Designing a nanobody against a bacterial DUF1492 protein

The target was a bacterial DUF1492 domain-containing protein, possibly a single domain of it.

Target sequence: MASAKVLYNLEKTMNTYKELKKKLEMLSMSIIKIRPMDGNNNSKITILDKLLEMDDMLDGLDEKEEMLLRLVYLEGTTFEKASSTIGVSRATAFRMRDRAATKIYEMKGRIYVSMPGCV

Starting nanobody, numbered sequentially rather than by an antibody scheme: QVQLVESGGGLVQPGGSLRLSCVASGFTSSDYVTNWFRQAPGKEREFVAGVQTIRDRTYYADSVKGRFTVSRDDAKNTVYLQMNSLKPEDTGVYYCKRNDYDIFLLLWGQGTQVTVSS

Computed backbone of the complex, before any changes:
């Protein structure tokens, strides 16, 4: 079972991802309110750089682990519904969340190497 | 309908070459990452190579550096994996995965089989 510190880090990490995605959507959706390209482009690239880093971390998870985290924390699905969607019991889904949380916690202590060119 | 479809797999002798294609259909976008993964029977899926469009960078697993090249053709909405000097250990099902930041979707293709044997 993952510690409270590890689970708190997961929640903060996924919350940060969700907030960055929302900011990117707001920057990208206004056709009528065109902002200065240099200023908006720099902000957009900074957000995209952070999202790229976070997606690289999520790519290091098992496929069902990644799907579970995206359903629960990014889409707001319950653990019951998410577990049904990925084809596992609710108890298995919580164990998968704990494993994924531990992996993410360990990755934040170093550069993840799923893209070996960046070691 | 939004999807990715891989193609270009096949049977090839060691030292041969193949080019895989990952075609995105039902949408267009400019900000995305497409990564290639592979999975051999009984093994975990592993990263092979990828491209991100934000800074136009490519990435490779150590086991494929110098042999594989990822590229893209935006007019065809396609990402390619050129595989040269193929080895038996390159055998597996190859998948493309796309994180798209314009349509905000994560997409997987269904995979294409690559078999390298004499």
């Amino acid at each position: 079972m993952a510690s409270a510190k590890v689970l708190y880090n997961l929640e903060k990490t996924m919350n940060t991802y969700k907030e960055l995605k929302k900011k990117l959507e707001m920057l990208s959706m206004s056709i009528i309110k065109i902002r200065p390209m240099d200023g908006n482009n720099n902000s957009k690239i900074t957000i995209l750089d952070k999202l790229l880093e976070m997606d690289d971390m999520l790519d290091g998870l098992d496929e069902k682990e990644e799907m579970l985290l995206r359903l629960v924390y990014l889409e707001g699905t319950t653990f019951e519904k998410a577990s049904s969607t990925i084809g596992v019991s609710r108890a298995t889904a919580f164990r998968m969340r704990d494993r994924a949380a531990t992996k993410i916690y360990e990755m934040k202590g170093r550069i993840y190497v799923s893209m070996p060119g960046c070691v | 309908q939004v999807q990715l479809v891989e193609s270009g797999g096949g049977l090839v002798q060691p030292g041969g070459s193949l080019r895989l294609s990952c075609v995105a259909s039902g949408f267009t976008s400019s900000d995305y990452v497409t990564n290639w993964f592979r999975q051999a029977p009984g093994k975990e899926r592993e990263f092979v190579a990828g491209v991100q469009t934000i800074r136009d960078r490519t990435y490779y697993a150590d086991s494929v550096k110098g042999r594989f090249t990822v590229s893209r053709d935006d007019a065809k909405n396609t990402v390619y994996l050129q595989m040269n000097s193929l080895k038996p250990e390159d055998t597996g099902v190859y998948y493309c995965k796309r994180n798209d930041y314009d349509i905000f979707l994560l997409l997987w293709g269904q995979g294409t089989q690559v078999t390298v044997s004499s």

All structures and binding effects here were computed, and it would take experiments to confirm them.

The first design, Asn99Leu in the nanobody's CDR3, was predicted to bind much more weakly than the starting sequence. Asn99 had rested against the target's Asp55 and made a hydrogen bond to its Arg70. With leucine, the calculation could not place the nanobody reliably. Leucine is close to asparagine in size but has no polar group, so it was probably a poor neighbor for those charged side chains.

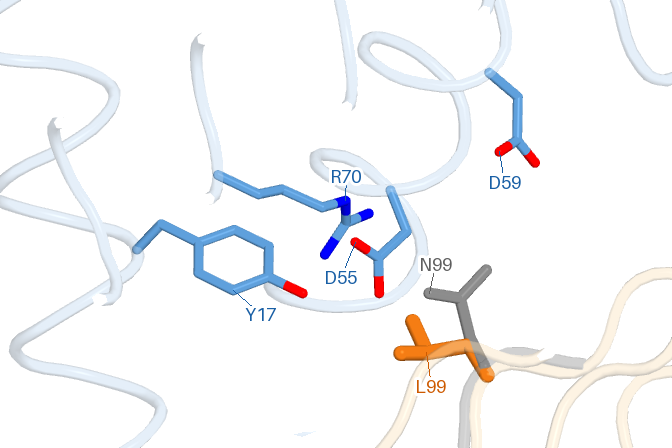
Asn99Leu laid onto the earlier pose near Asp55, Asp59 and Arg70, with the old side chain gray, the new one orange and target residues blue. Each close-up shows one of several predicted models, with close polar atoms joined by dashes; the text follows the consensus of the predictions, so the two can differ.

Tyr101Trp, also in CDR3, was strongly disfavored by the calculation. The tyrosine had been doing two jobs, lying against the target's helical patch of Leu48, Leu51 and Leu52 while hydrogen bonding to Asp55. The tryptophan design gave no trustworthy complex. I suspect the larger ring could not occupy the same space and still present a hydrogen-bond donor to the aspartate.

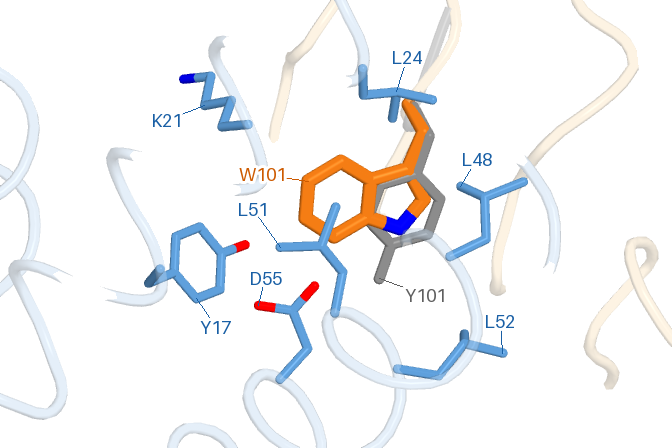
Tyr101Trp overlaid on the earlier pose, with the target's Leu48, Leu51, Leu52 and Asp55.

With Asn99Lys, the nanobody was predicted to bind more tightly, and this became the running best. The lysine kept the contact with the target's Asp55, but the hydrogen bond to Arg70 gave way to a close approach of like charges. Those contacts alone did not explain the gain. A plausible reading is that a positive charge suited the acidic stretch of Asp55, Asp56 and Asp59 well enough to outweigh the nearby arginine.

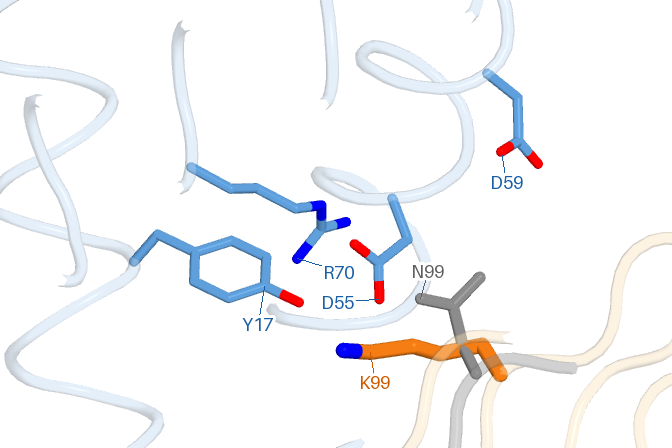
Asn99Lys among the target's Asp55, Asp59 and Arg70.

Tyr101Phe was predicted to bind far more weakly than the running best. The ring still touched the target's Leu48, Leu51, Leu52 and Asp55, but without the hydroxyl its hydrogen bond to Asp55 was gone. Elsewhere, the target's Asp59 lost a hydrogen bond from the nanobody's Asn35 and its contact with Phe37. Because only the hydroxyl had been removed, this was good evidence that it mattered, perhaps by holding the surrounding interface in register.

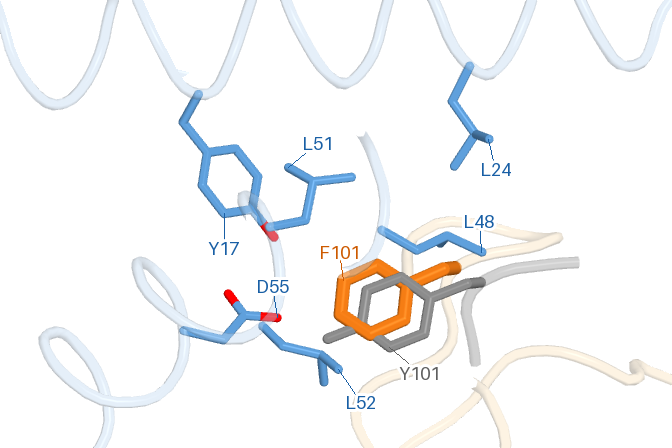
Tyr101Phe beside the target's Leu48, Leu51, Leu52 and Asp55.

The calculation heavily disfavored Lys99Ser. The lysine had lain against the target's Asp55 and near Arg70, whereas serine left the binding orientation uncertain. Polarity by itself was evidently not enough. Serine has no charge and is shorter than even the original asparagine, so it may simply have failed to reach a partner.

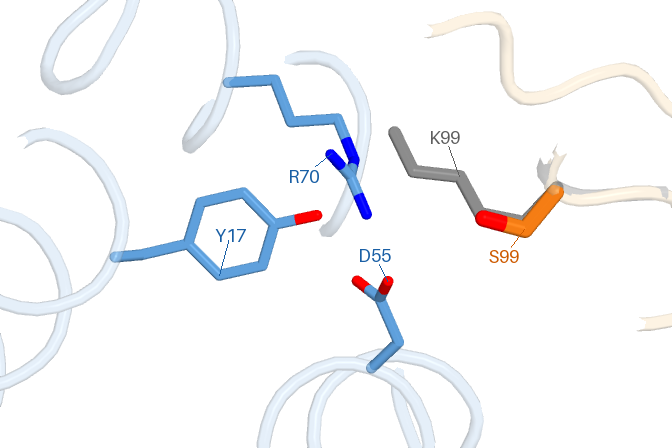
Lys99Ser superimposed on the earlier pose near the target's Asp55 and Arg70.

Tyr101Pro was also expected to bind much more weakly. No dependable arrangement emerged to replace the tyrosine's contacts with the target's leucine patch and Asp55. Proline gives up both the aromatic ring and the hydroxyl, and its constraint on the backbone may have reshaped CDR3 as well.

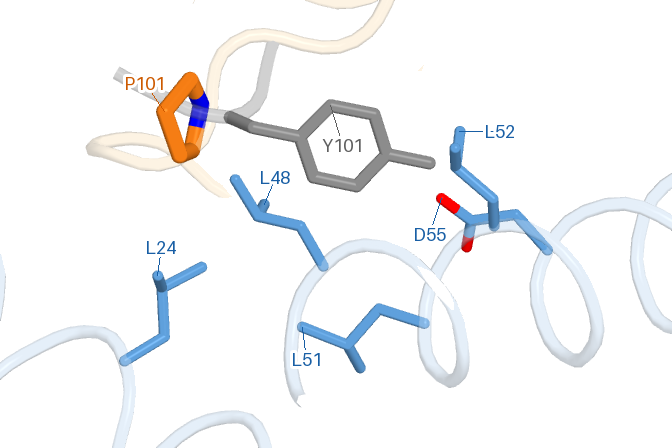
Tyr101Pro with the target's Leu48, Leu51, Leu52 and Asp55.

Phe104Trp, further along CDR3, was favored by the calculation and joined Lys99 in the running best. In the preceding model, the phenylalanine had touched the target's Lys21, Leu24 and Leu51. Tryptophan kept all of these and extended to Tyr17. The site offered leucines, an aromatic ring and the aliphatic stem of a lysine, and the broader indole probably covered more of that largely nonpolar surface.

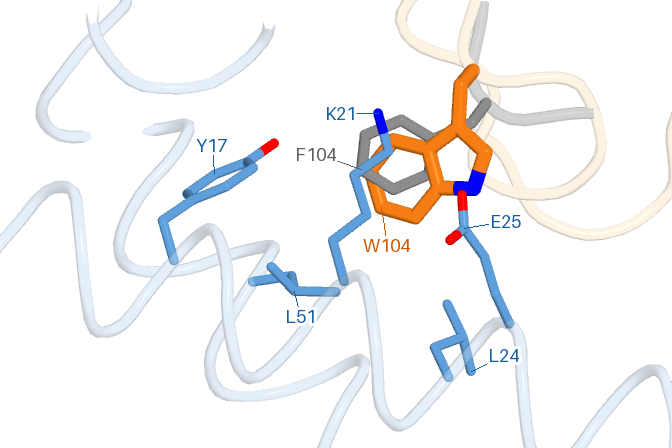
Phe104Trp with the target's Tyr17, Lys21, Leu24, Glu25 and Leu51.

For Lys99Tyr, the prediction was much weaker binding. The lysine's contact with the target's Asp55 had no clear counterpart, since the complex could no longer be modelled with confidence. Tyrosine has length and a polar tip, but it is bulky, rigid and neutral. Taken with leucine and serine, it suggested that this position wanted a slender side chain with a polar end that could reach out, preferably a positive one.

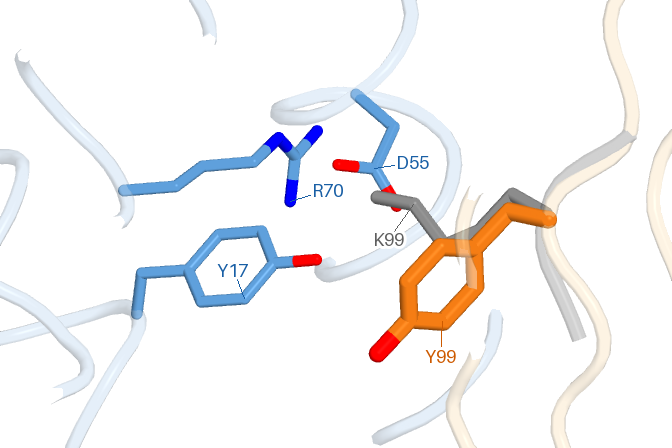
Lys99Tyr set onto the earlier pose near the target's Asp55 and Arg70.

Trp104Glu was predicted to bind more weakly. The glutamate still touched the target's Lys21, but it lost Tyr17, Leu24 and Leu51 and brought its negative charge close to Glu25. The nanobody's Lys99 no longer sat close to the target's Arg70, though any relief from that was not enough. The likely cost was uncovering nonpolar surface while introducing a new repulsion.

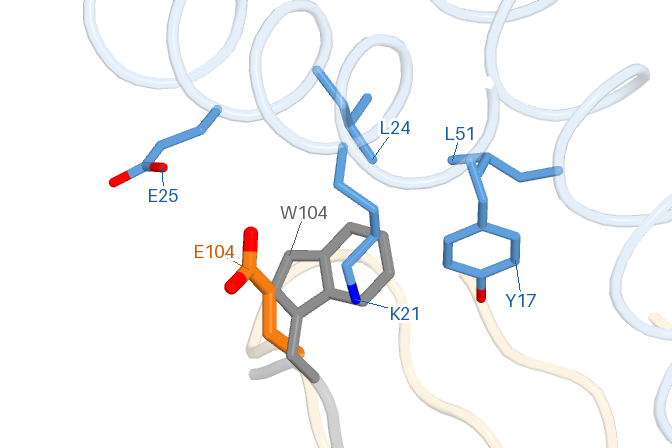
Trp104Glu near the target's Tyr17, Lys21, Leu24, Glu25 and Leu51.

Lys97Leu, at the base of CDR3, was disfavored by a wide margin. Lys97 had formed salt bridges with the target's Asp59 and Glu66, and with leucine the nanobody found no convincing position. A hydrocarbon side chain offers nothing to carboxylates, so the edit presumably removed an electrostatic anchor.

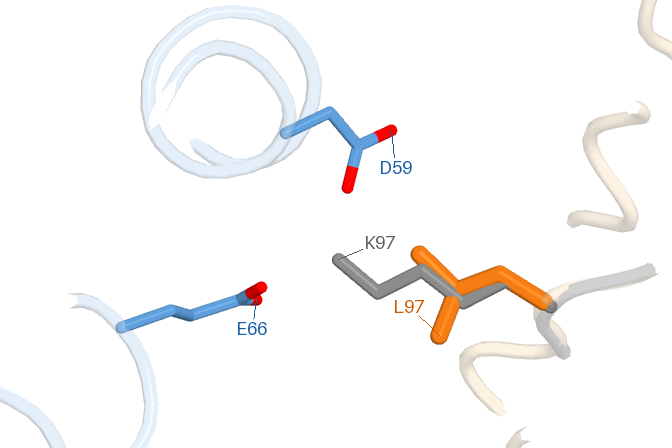
Lys97Leu laid onto the earlier pose, with the target's Asp59 and Glu66.

Much weaker binding was likewise predicted for Trp104Ala. A methyl group could hardly span the target's Tyr17, Lys21, Leu24 and Leu51 as the indole had, and the modelled placement became unreliable. That alanine fared worse than glutamate hinted that reach mattered here as well as hydrophobicity, since glutamate had at least kept hold of Lys21.

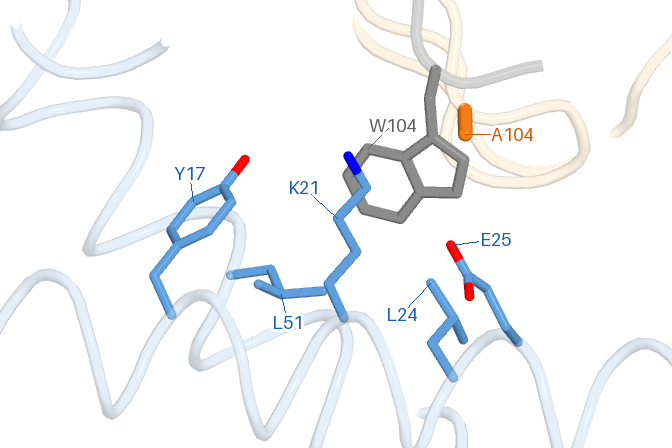
Trp104Ala with the target's Tyr17, Lys21, Leu24, Glu25 and Leu51.

Lys97Asn was predicted to bind far more weakly too. It gave up the salt bridges to the target's Asp59 and Glu66, and no credible binding mode took their place. Asparagine can donate hydrogen bonds, but it is short and neutral. With polar and nonpolar replacements both costly, the lysine's charge and length seemed to be what counted.

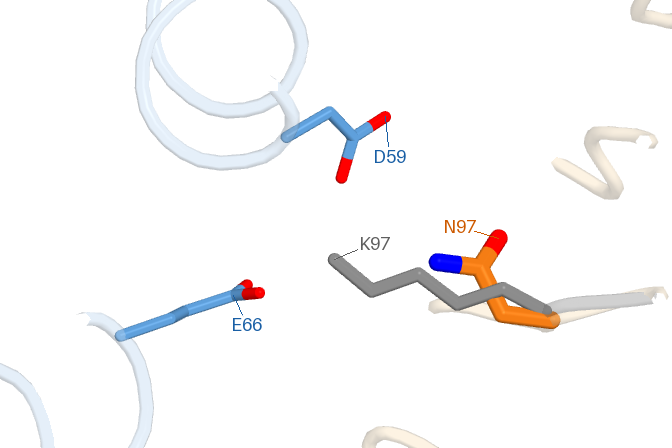
Lys97Asn overlaid on the earlier pose beside the target's Asp59 and Glu66.

The calculation came out strongly against Tyr101Lys. In principle a lysine could pair with the target's Asp55, the tyrosine's hydrogen-bond partner, but the docking was too uncertain to show any such pairing. A thin, flexible, charged chain was probably a poor substitute for a ring against Leu48, Leu51 and Leu52.

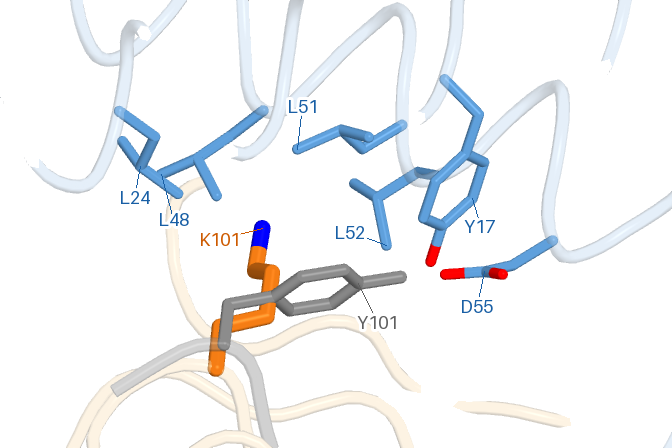
Tyr101Lys superimposed on the earlier pose near the target's Leu48, Leu51, Leu52 and Asp55.

Tyr101Arg was expected to weaken binding greatly, and again the structure of the complex was left in doubt. Arginine has a flat end group and good donors for the target's Asp55, but it would bring a charge to the leucines that tyrosine had covered. The substitutions here pointed to a need for both a well-fitted ring and a correctly placed donor.

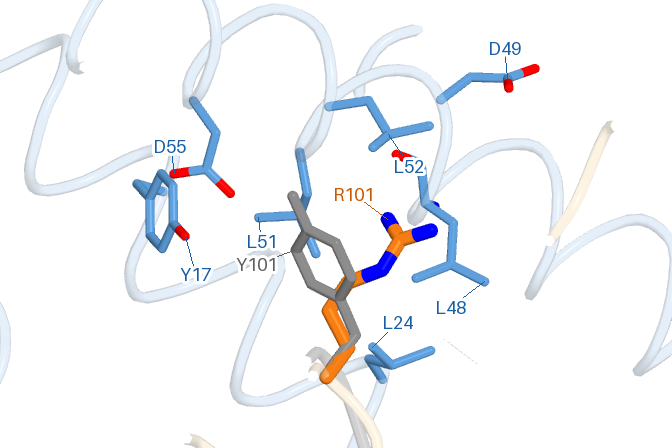
Tyr101Arg set onto the earlier pose, with the target's Leu48, Asp49, Leu51, Leu52 and Asp55.

Leu106Phe, in CDR3, was predicted to bind more tightly and was carried into the running best. Like the leucine, the phenylalanine lay against the target's Arg70, where an aromatic face could offer a cation–π interaction. The visible changes were elsewhere. The nanobody's Lys99 was no longer close to Arg70, and it gained a salt bridge with the target's Asp56 and a contact with Asp59. Framework Arg45 gained a hydrogen bond to the backbone of Asp59. In exchange, the nanobody's Gln52 lost touch with the target's Leu52, and Tyr101 with Leu51. The benefit may therefore have come partly from a resettling that gave Lys99 better partners.

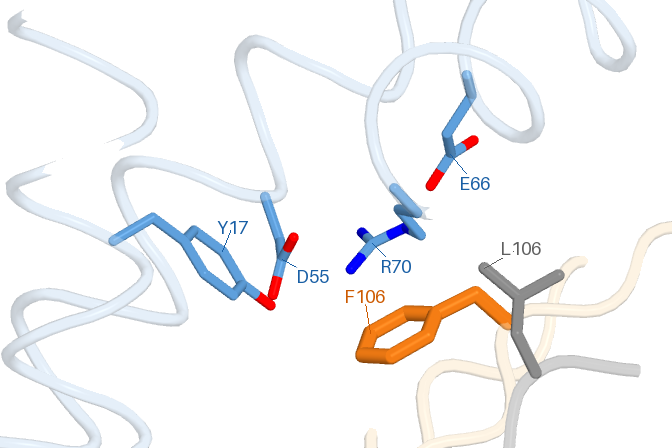
Leu106Phe with the target's Tyr17, Asp55, Glu66 and Arg70.

Asp31Val, in CDR1, left predicted binding essentially unchanged, so the running best kept its aspartate. Asp31 had made a salt bridge with the target's Lys44, while the valine only grazed Leu48. That salt bridge apparently contributed little, perhaps because it lay toward the edge of the interface, where water competes for charged groups.

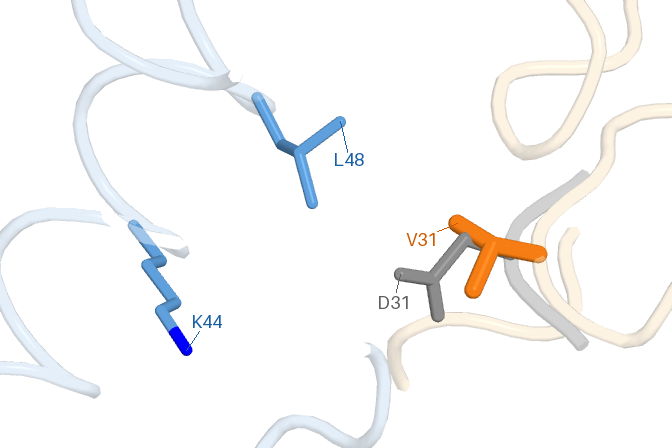
Asp31Val near the target's Lys44 and Leu48.

The best design overall was Asn99Lys + Phe104Trp + Leu106Phe. It was predicted to bind much more tightly than the starting nanobody, and its interface was modelled with confidence.

Final sequence: QVQLVESGGGLVQPGGSLRLSCVASGFTSSDYVTNWFRQAPGKEREFVAGVQTIRDRTYYADSVKGRFTVSRDDAKNTVYLQMNSLKPEDTGVYYCKRKDYDIWLFLWGQGTQVTVSS

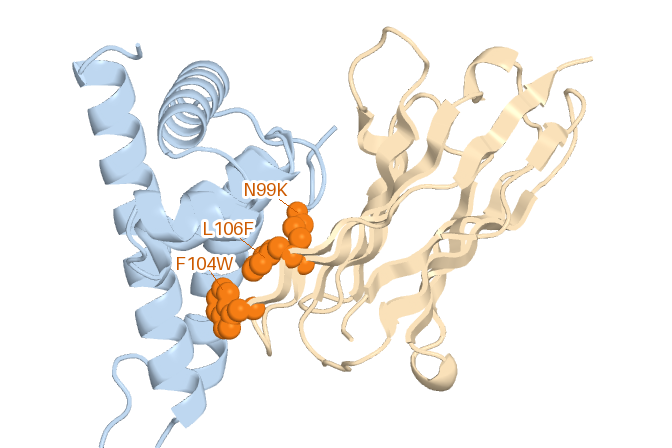
The whole final complex, with the target pale blue, the nanobody pale orange and the side chains that differ from the start as orange spheres.

For this target, the predictions favored a CDR3 that matched an acidic stretch and the nonpolar surface beside it. On the acidic side, they favored lysine at nanobody position 97, bridging the target's Asp59 and Glu66, and lysine at 99, pairing with Asp56 and Asp59. On the nonpolar side, they favored tyrosine at 101, with its ring on Leu48 and Leu52 and its hydroxyl on Asp55, and a large aromatic at 104, where tryptophan covered Tyr17, Lys21, Leu24 and Leu51. Phenylalanine was preferred to leucine at 106, against Arg70. The nanobody's CDR2 and framework also made contacts, including Ile54 on the leucine patch and Arg55 with the target's Asp49, but their importance was not tested.

The calculations argued against neutral replacements at 97, against leucine, serine or tyrosine at 99, and against small or acidic residues at 104. They disfavored every replacement tried for Tyr101, even phenylalanine, while position 31 accepted aspartate and valine about equally.